# Side-chain preferences of a minibinder against a DUF4926 domain-containing protein

A methionine, set beside a phenylalanine in a loop, is the most distinctive residue of this site on a DUF4926 domain-containing protein from Cyanophyceae. The neighbouring strands add a histidine, aliphatic side chains and several glutamates.

Target sequence: MNLITLHNSVALLEDIETCQFMTDSPIILPKGQVGTVVEIYKNGEAYEVEFSDQDGQAYALVTILAQKLICLHYEKPCLSTVS

Starting binder, a helical design of 94 residues: QPINYQKLRHENPRAYKNYTAIRIAIINLHQMTRSKEVKERLVRILNILLGLIFKSAEVIIKVAEEELSKLPFEEDELETVAELFEEFKRKMLQ

The two are predicted to dock like this:
């Protein structure tokens, strides 16, 4: 089980079939596609994930089971100095 | 007009919460209904509500209720509409 919190960036561990935001036009979100967590359900059993294109436009908003996601970390970890 | 969600999240967390709550509610209604007319009108309602993301939760909830009440949802959809609207209010008021 991955530890995922609100506003984390996450990647899909498998392909997910859904529709483009506000349409009935089907799309497949491929394994590795990155999105942002915008809601947490059932104490982390599932998440609402927003997927945006390169222009920053959200094209999909999807409920995804925790087991299909992995949390991504982009920032350099904080370094400590031992004296 | 494009929304930079990363910038909004940091600059105005309350507006970002409103933005996400609105989109979750409207997409769930859009996916639930079988009515093409309702789907099209939901797109217009989404735009109305996104224009209000900097307003109070109470204002946004009132406008959403007024606009959604005008939609010709099917009779067997009405219970789900009520459930989705209650979830929307809950998220807005967190």
């Amino acid at each position: 089980m991955n530890l995922i919190t609100l506003h984390n960036s996450v990647a899909l561990l498998e392909d997910i079939e859904t529709c483009q935001f506000m349409t009935d036009s089907p799309i497949i979100l491929p394994k590795g596609q990155v999105g942002t967590v915008v809601e947490i359900y059932k104490n982390g059993e599932a998440y609402e994930v927003e997927f945006s294109d390169q222009d920053g436009q959200a094209y999909a908003l999807v409920t995804i089971l925790a087991q299909k996601l992995i949390c991504l970390h982009y920032e350099k970890p904080c370094l400590s100095t031992v004296s | 007009q494009p929304i930079n969600y990363q910038k909004l999240r940091h600059e105005n967390p309350r507006a970002y919460k409103n933005y996400t709550a609105i989109r979750i509610a409207i997409i769930n209604l859009h996916q639930m209904t079988r009515s093409k007319e309702v789907k099209e009108r939901l797109v217009r309602i989404l735009n109305i509500l996104l224009g209000l993301i900097f307003k109070s939760a109470e204002v946004i909830i009132k406008v959403a209720e007024e606009e959604l009440s005008k939609l010709p949802f099917e009779e067997d959809e009405l219970e789900t509409v009520a459930e989705l609207f209650e979830e929307f209010k809950r998220k807005m008021l967190q």

All structures and binding effects described here are computed, and none is an experimental observation.

Initially, binder residues I26, I27, H30, V43 and L46 surround the loop methionine, target M22. Binder R9 and Y16 lie against target H7, while binder R23 and K91 pair with target E50 and E39, respectively. Each variant is made from, and compared with, the best design so far, called the reference.

## 1. I24->M

The substitution I24->M in helix 2 is predicted to bind worse. Isoleucine rests against target E48, but the methionine variant cannot be placed reliably, so its contacts are unknown. A compact, branched side chain may fit this strand surface better than a long, flexible one.

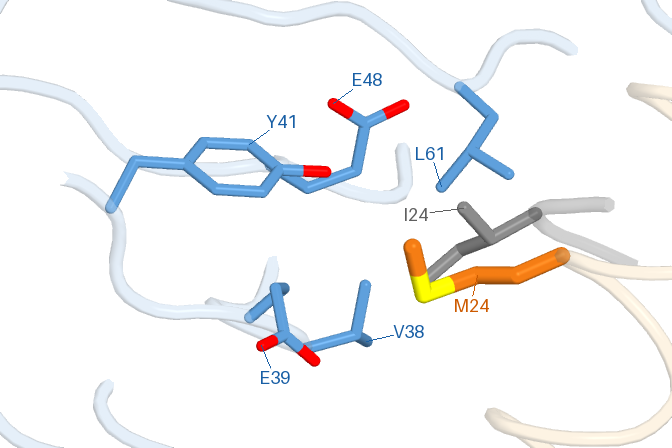
I24->M beside target V38, E39, Y41, E48 and L61, with the old side chain gray, the new one orange and target residues blue. Each close-up shows one of several predicted models, with close polar atoms joined by dashes; the text goes by what most predictions agree on, which may be fewer bonds.

## 2. T20->V

With T20->V, also in helix 2, the design comes out behind in the prediction. Threonine lies against target V38. Valine keeps its shape while exchanging a hydroxyl for a methyl group, yet the modelled complex is too uncertain to explain the loss.

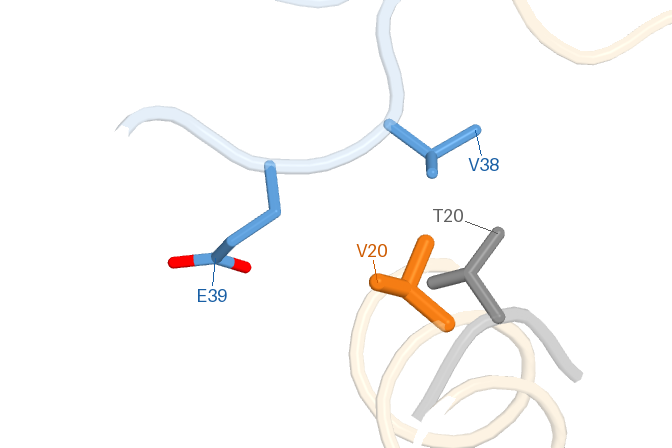
T20->V near target V38 and E39.

## 3. L46->F

The helix 3 substitution L46->F is inferior by the score. Leucine touches both F21 and M22 of the target loop. A rigid ring may crowd that pair, although there is no dependable pose to confirm it.

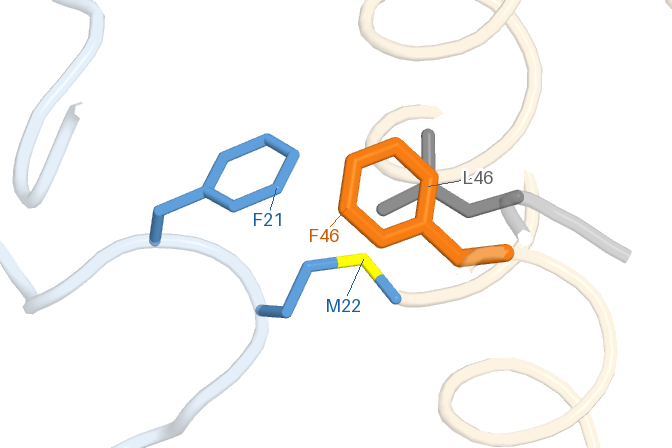
L46->F beside target F21 and M22.

## 4. L42->W

One turn earlier in helix 3, L42->W leaves the prediction essentially unchanged. Tryptophan, like leucine, only grazes target M22, and binder L46 loses its contact with that methionine. The added bulk brings no evident benefit, and the starting design remains the reference.

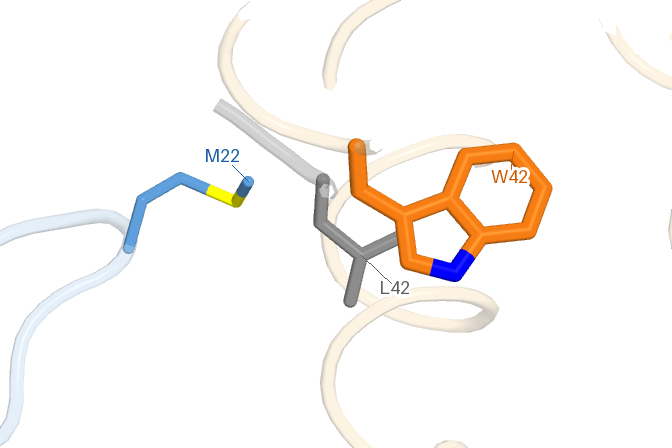
L42->W near target M22.

## 5. R9->Y

The variant carrying R9->Y in helix 1 is predicted to bind far better and becomes the reference. Arginine lies against target H7 and hydrogen-bonds to its backbone, whereas tyrosine keeps only the packing. Elsewhere, binder Y5 gains contact with target V38 and E50, including a hydrogen bond to the latter. Binder Y19 loses its hydrogen bond to E50, and binder T20 and R23 lose their packing against target V38 and F21, respectively. The gain may reflect this wider rearrangement more than the ring itself.

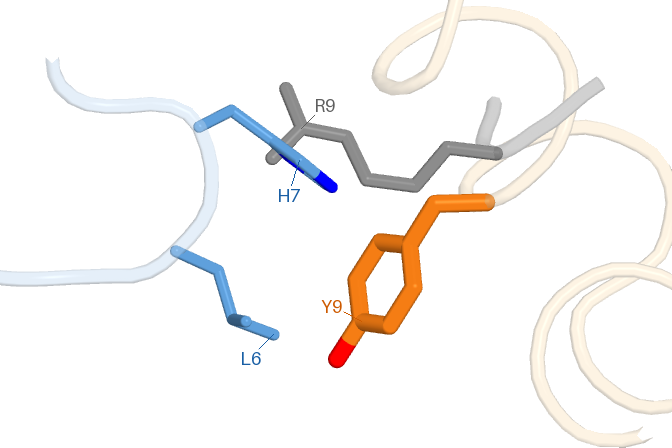
R9->Y beside target L6 and H7, with the old binder superimposed on the new pose.

## 6. K91->R

In helix 5, K91->R scores about level with the reference and is not kept. Lysine here only brushes target E39 and Y41, while arginine forms a salt bridge with E39. The ion pair may be worth little once the cost of shedding water is paid.

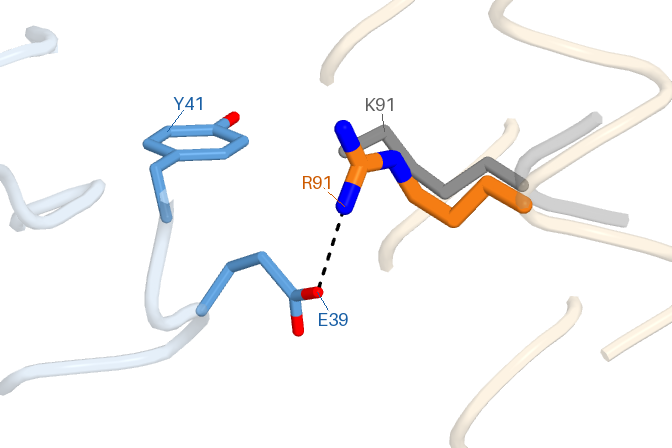
K91->R near target E39 and Y41.

## 7. H30->F

The helix 2 substitution H30->F makes no appreciable difference to the prediction, so histidine stays. Both rings cover target M22 and T23, but phenylalanine cannot make histidine's hydrogen bond to the M22 backbone. Binder T20 and R23 regain their packing, while binder Y5 loses its contacts with target V38 and E50. The hydrogen bond appears dispensable when a ring remains.

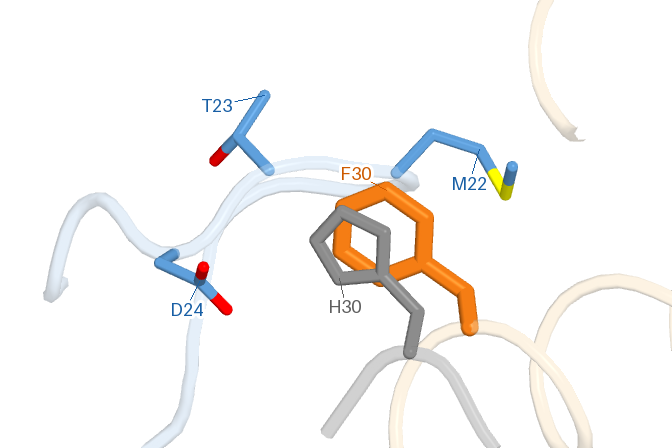
H30->F against target M22, T23 and D24.

## 8. I26->M

The substitution I26->M in helix 2 comes out ahead in the prediction and is carried forward. Both side chains touch target M22, so the contacts alone do not explain the gain. An unbranched, polarizable side chain may adapt more closely to the target methionine.

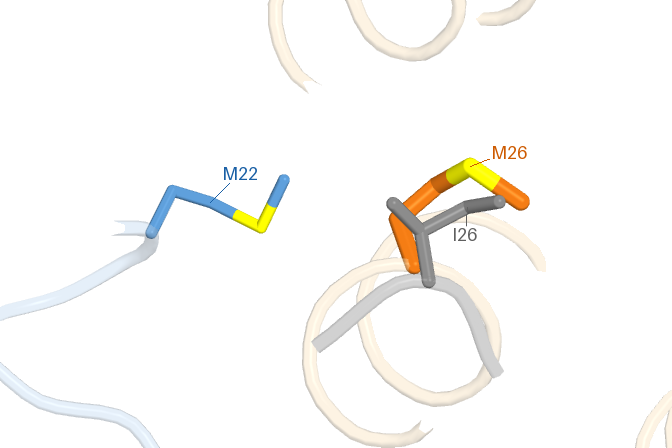
I26->M beside target M22.

## 9. H30->S

With H30->S, the design is predicted to bind worse. Serine still touches target M22 but loses the backbone hydrogen bond and the contact with target T23. Binder K39 also stops packing against target D24. Serine is probably too small to span this stretch of loop.

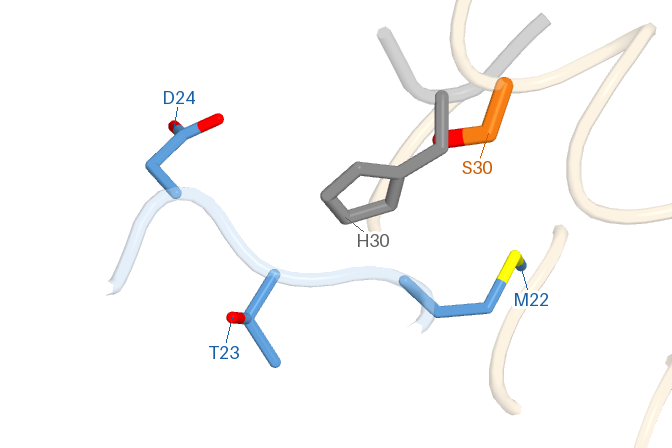
H30->S near target M22, T23 and D24.

## 10. T20->V

On the present reference, T20->V is neutral by the score and is not adopted. Threonine has only marginal contact with target V38, and valine settles against it without a predicted benefit. The penalty in variant 2 thus seems to depend on the rest of the binder.

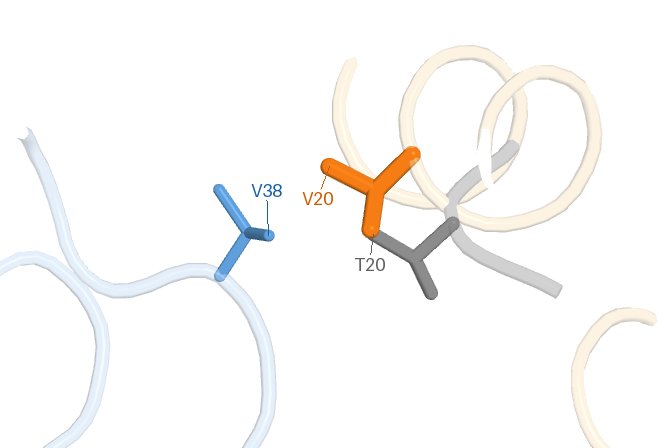
T20->V beside target V38.

## 11. H30->N

The H30->N variant is far inferior by the score. Asparagine retains contact with target M22 but neither bonds to its backbone nor covers target T23. Together with serine and phenylalanine, this suggests that a ring reaching both residues matters more than polarity. The contacts do not show why asparagine costs more than serine.

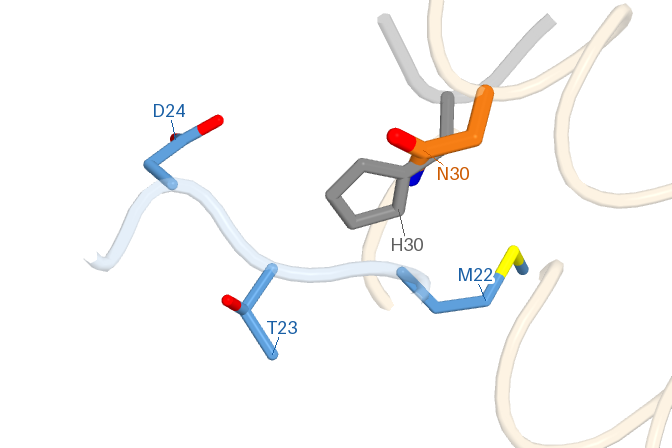
H30->N near target M22, T23 and D24.

## 12. I27->K

In helix 2, I27->K is predicted to bind better and enters the reference. Lysine preserves isoleucine's packing against target F21 and L61, and adds a salt bridge to target E48 and a hydrogen bond to the L61 backbone. Its methylene chain plausibly serves the hydrophobic patch while its amino group reaches the polar rim.

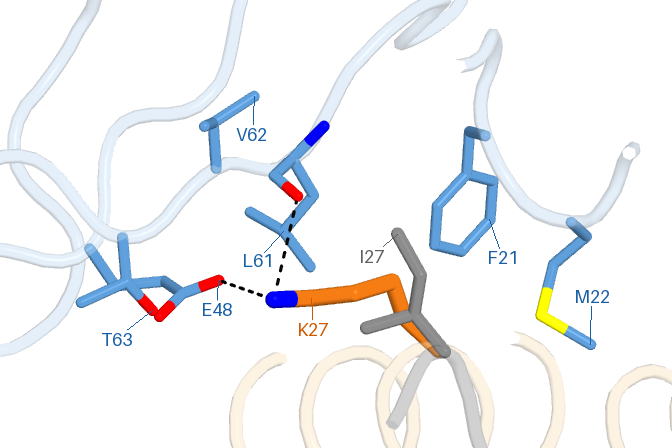
I27->K among target F21, M22, E48, L61 and T63.

## 13. K91->V

The K91->V variant comes out even with the reference, which is retained. Lysine lies against target E39, whereas the shorter valine makes no persistent contact with the target. As with arginine, the result suggests that this position contributes little.

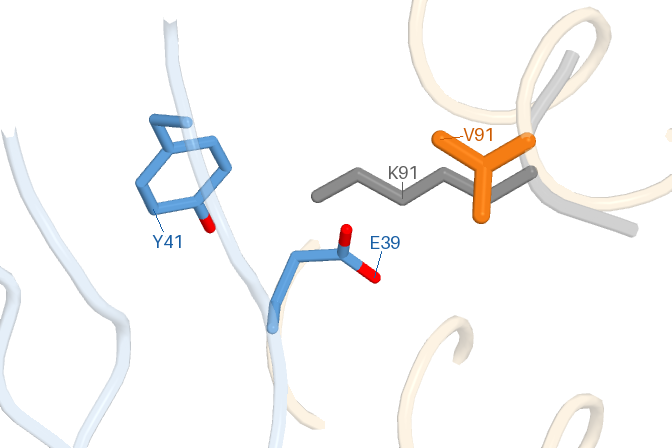
K91->V near target E39 and Y41.

## 14. Y9->R

Reverting with Y9->R leaves predicted binding about the same, and tyrosine stays. Either side chain rests on target H7. The large advantage in variant 5 therefore does not reappear in this background, perhaps because the intervening substitutions help to hold the pose.

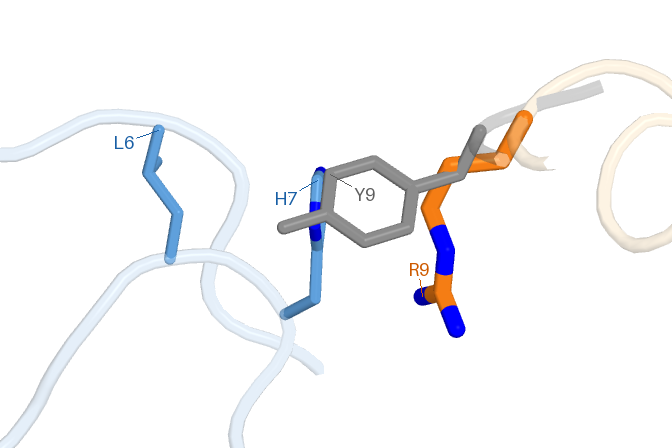
Y9->R beside target L6 and H7.

## 15. M26->F

The substitution M26->F is neither superior nor inferior by the score and is not kept. Phenylalanine meets target M22 as methionine does. Both reach further than isoleucine and lack its branch near the backbone, which may be what suits this position.

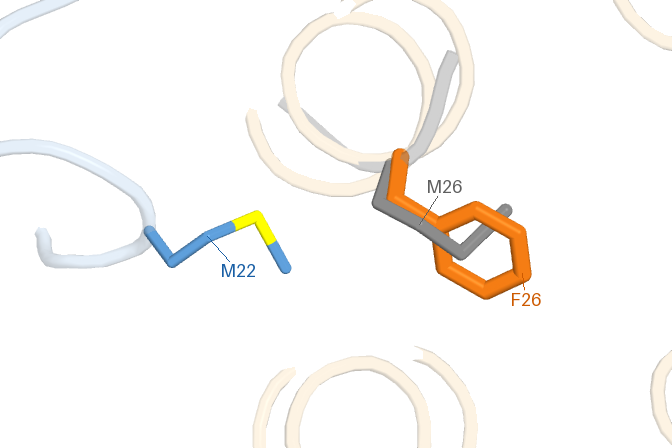
M26->F beside target M22.

## 16. I24->A

With I24->A, the design falls far behind in the prediction. Isoleucine packs against target E39 and E48, while alanine scarcely reaches target E48 and L61. Truncation probably leaves a gap over the strands. Since methionine also fares worse in variant 1, shape seems to matter as well as bulk.

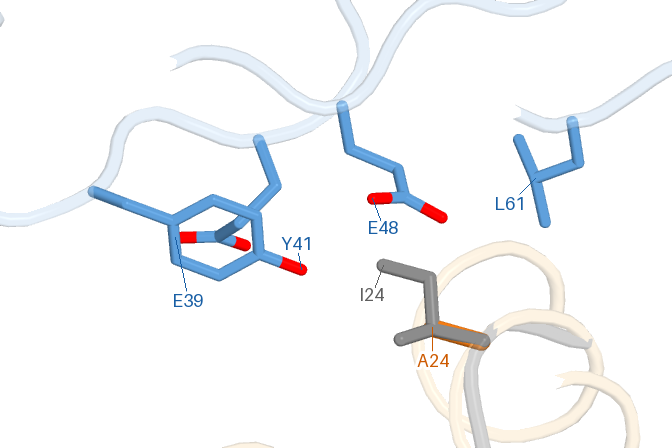
I24->A near target E39, Y41, E48 and L61.

## 17. Y9->L

The Y9->L variant is predicted to bind about as well as the reference and does not replace it. Leucine maintains the packing against target H7. In this background, aromatic, aliphatic and long charged side chains all appear adequate.

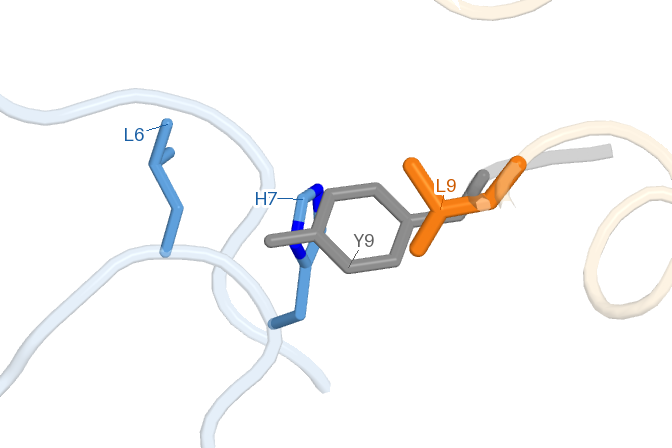
Y9->L beside target L6 and H7.

## 18. R23->A

The helix 2 substitution R23->A is superior by the score and gives a new reference. Alanine keeps the contact with target F21 but gives up the salt bridge to target E50, and binder I24 loses contact with target E39. Meanwhile, the binder's N-terminus engages a target loop: the I3 backbone hydrogen-bonds to target Q57, N4 lies against target D55, and Y5 forms a main-chain hydrogen bond with target G56. Removing the bulky arginine may allow a fit that outweighs the lost ion pair.

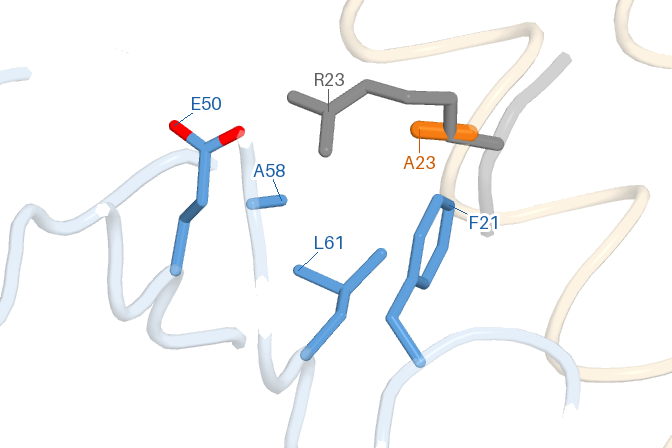
R23->A among target F21, E50, A58 and L61.

## 19. T20->V

Alongside A23, T20->V produces no clear change in the prediction, and threonine is retained. Both residues contact target V38. With valine, binder I24 loses its packing against V38, and binder K91 loses its hydrogen bond to the V38 backbone and its packing against target E39. Greater hydrophobicity again offers no advantage here.

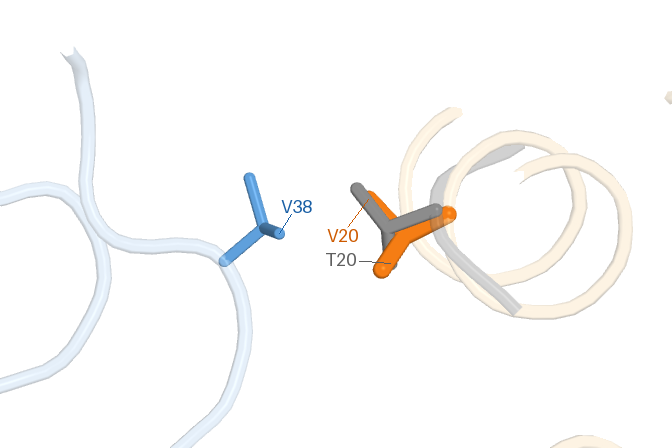
T20->V against target V38.

## The resulting design and what the target favors

The best design is variant 18, which carries R9->Y/R23->A/I26->M/I27->K. It is predicted to bind far better than the start, and its interface is modelled with confidence.

Final sequence: QPINYQKLYHENPRAYKNYTAIAIAMKNLHQMTRSKEVKERLVRILNILLGLIFKSAEVIIKVAEEELSKLPFEEDELETVAELFEEFKRKMLQ

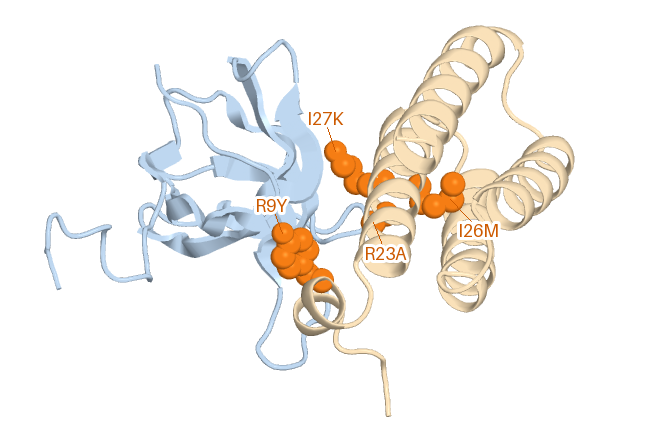
The final complex, with the target pale blue, the binder pale orange and side chains that differ from the start shown as orange spheres.

The predictions favor a close hydrophobic enclosure of target F21 and M22. On the binder, this means methionine or phenylalanine at 26, leucine at 46 with V43 nearby, and a ring at 30 that also covers target T23. Over the strands, they favor isoleucine at 24 and lysine at 27, which combines nonpolar packing with a charge complementary to target E48.

Alanine is preferred to arginine at binder position 23. In the final model, target E50 instead accepts hydrogen bonds from binder Q6 and Y19, and the binder's N-terminus runs along target D55 to Q57. At position 9, tyrosine is strongly favored over arginine in the starting background, but arginine and leucine later serve equally well against target H7. Positions 42 and 91 are indifferent to the substitutions tested.

The predictions disfavor small polar residues at 30, alanine or methionine at 24, and phenylalanine at 46, while valine at 20 is neutral at best. They also give no general reward for salt bridges, despite the acidic surface: the favored new ion pair is one that preserves the packing beneath it.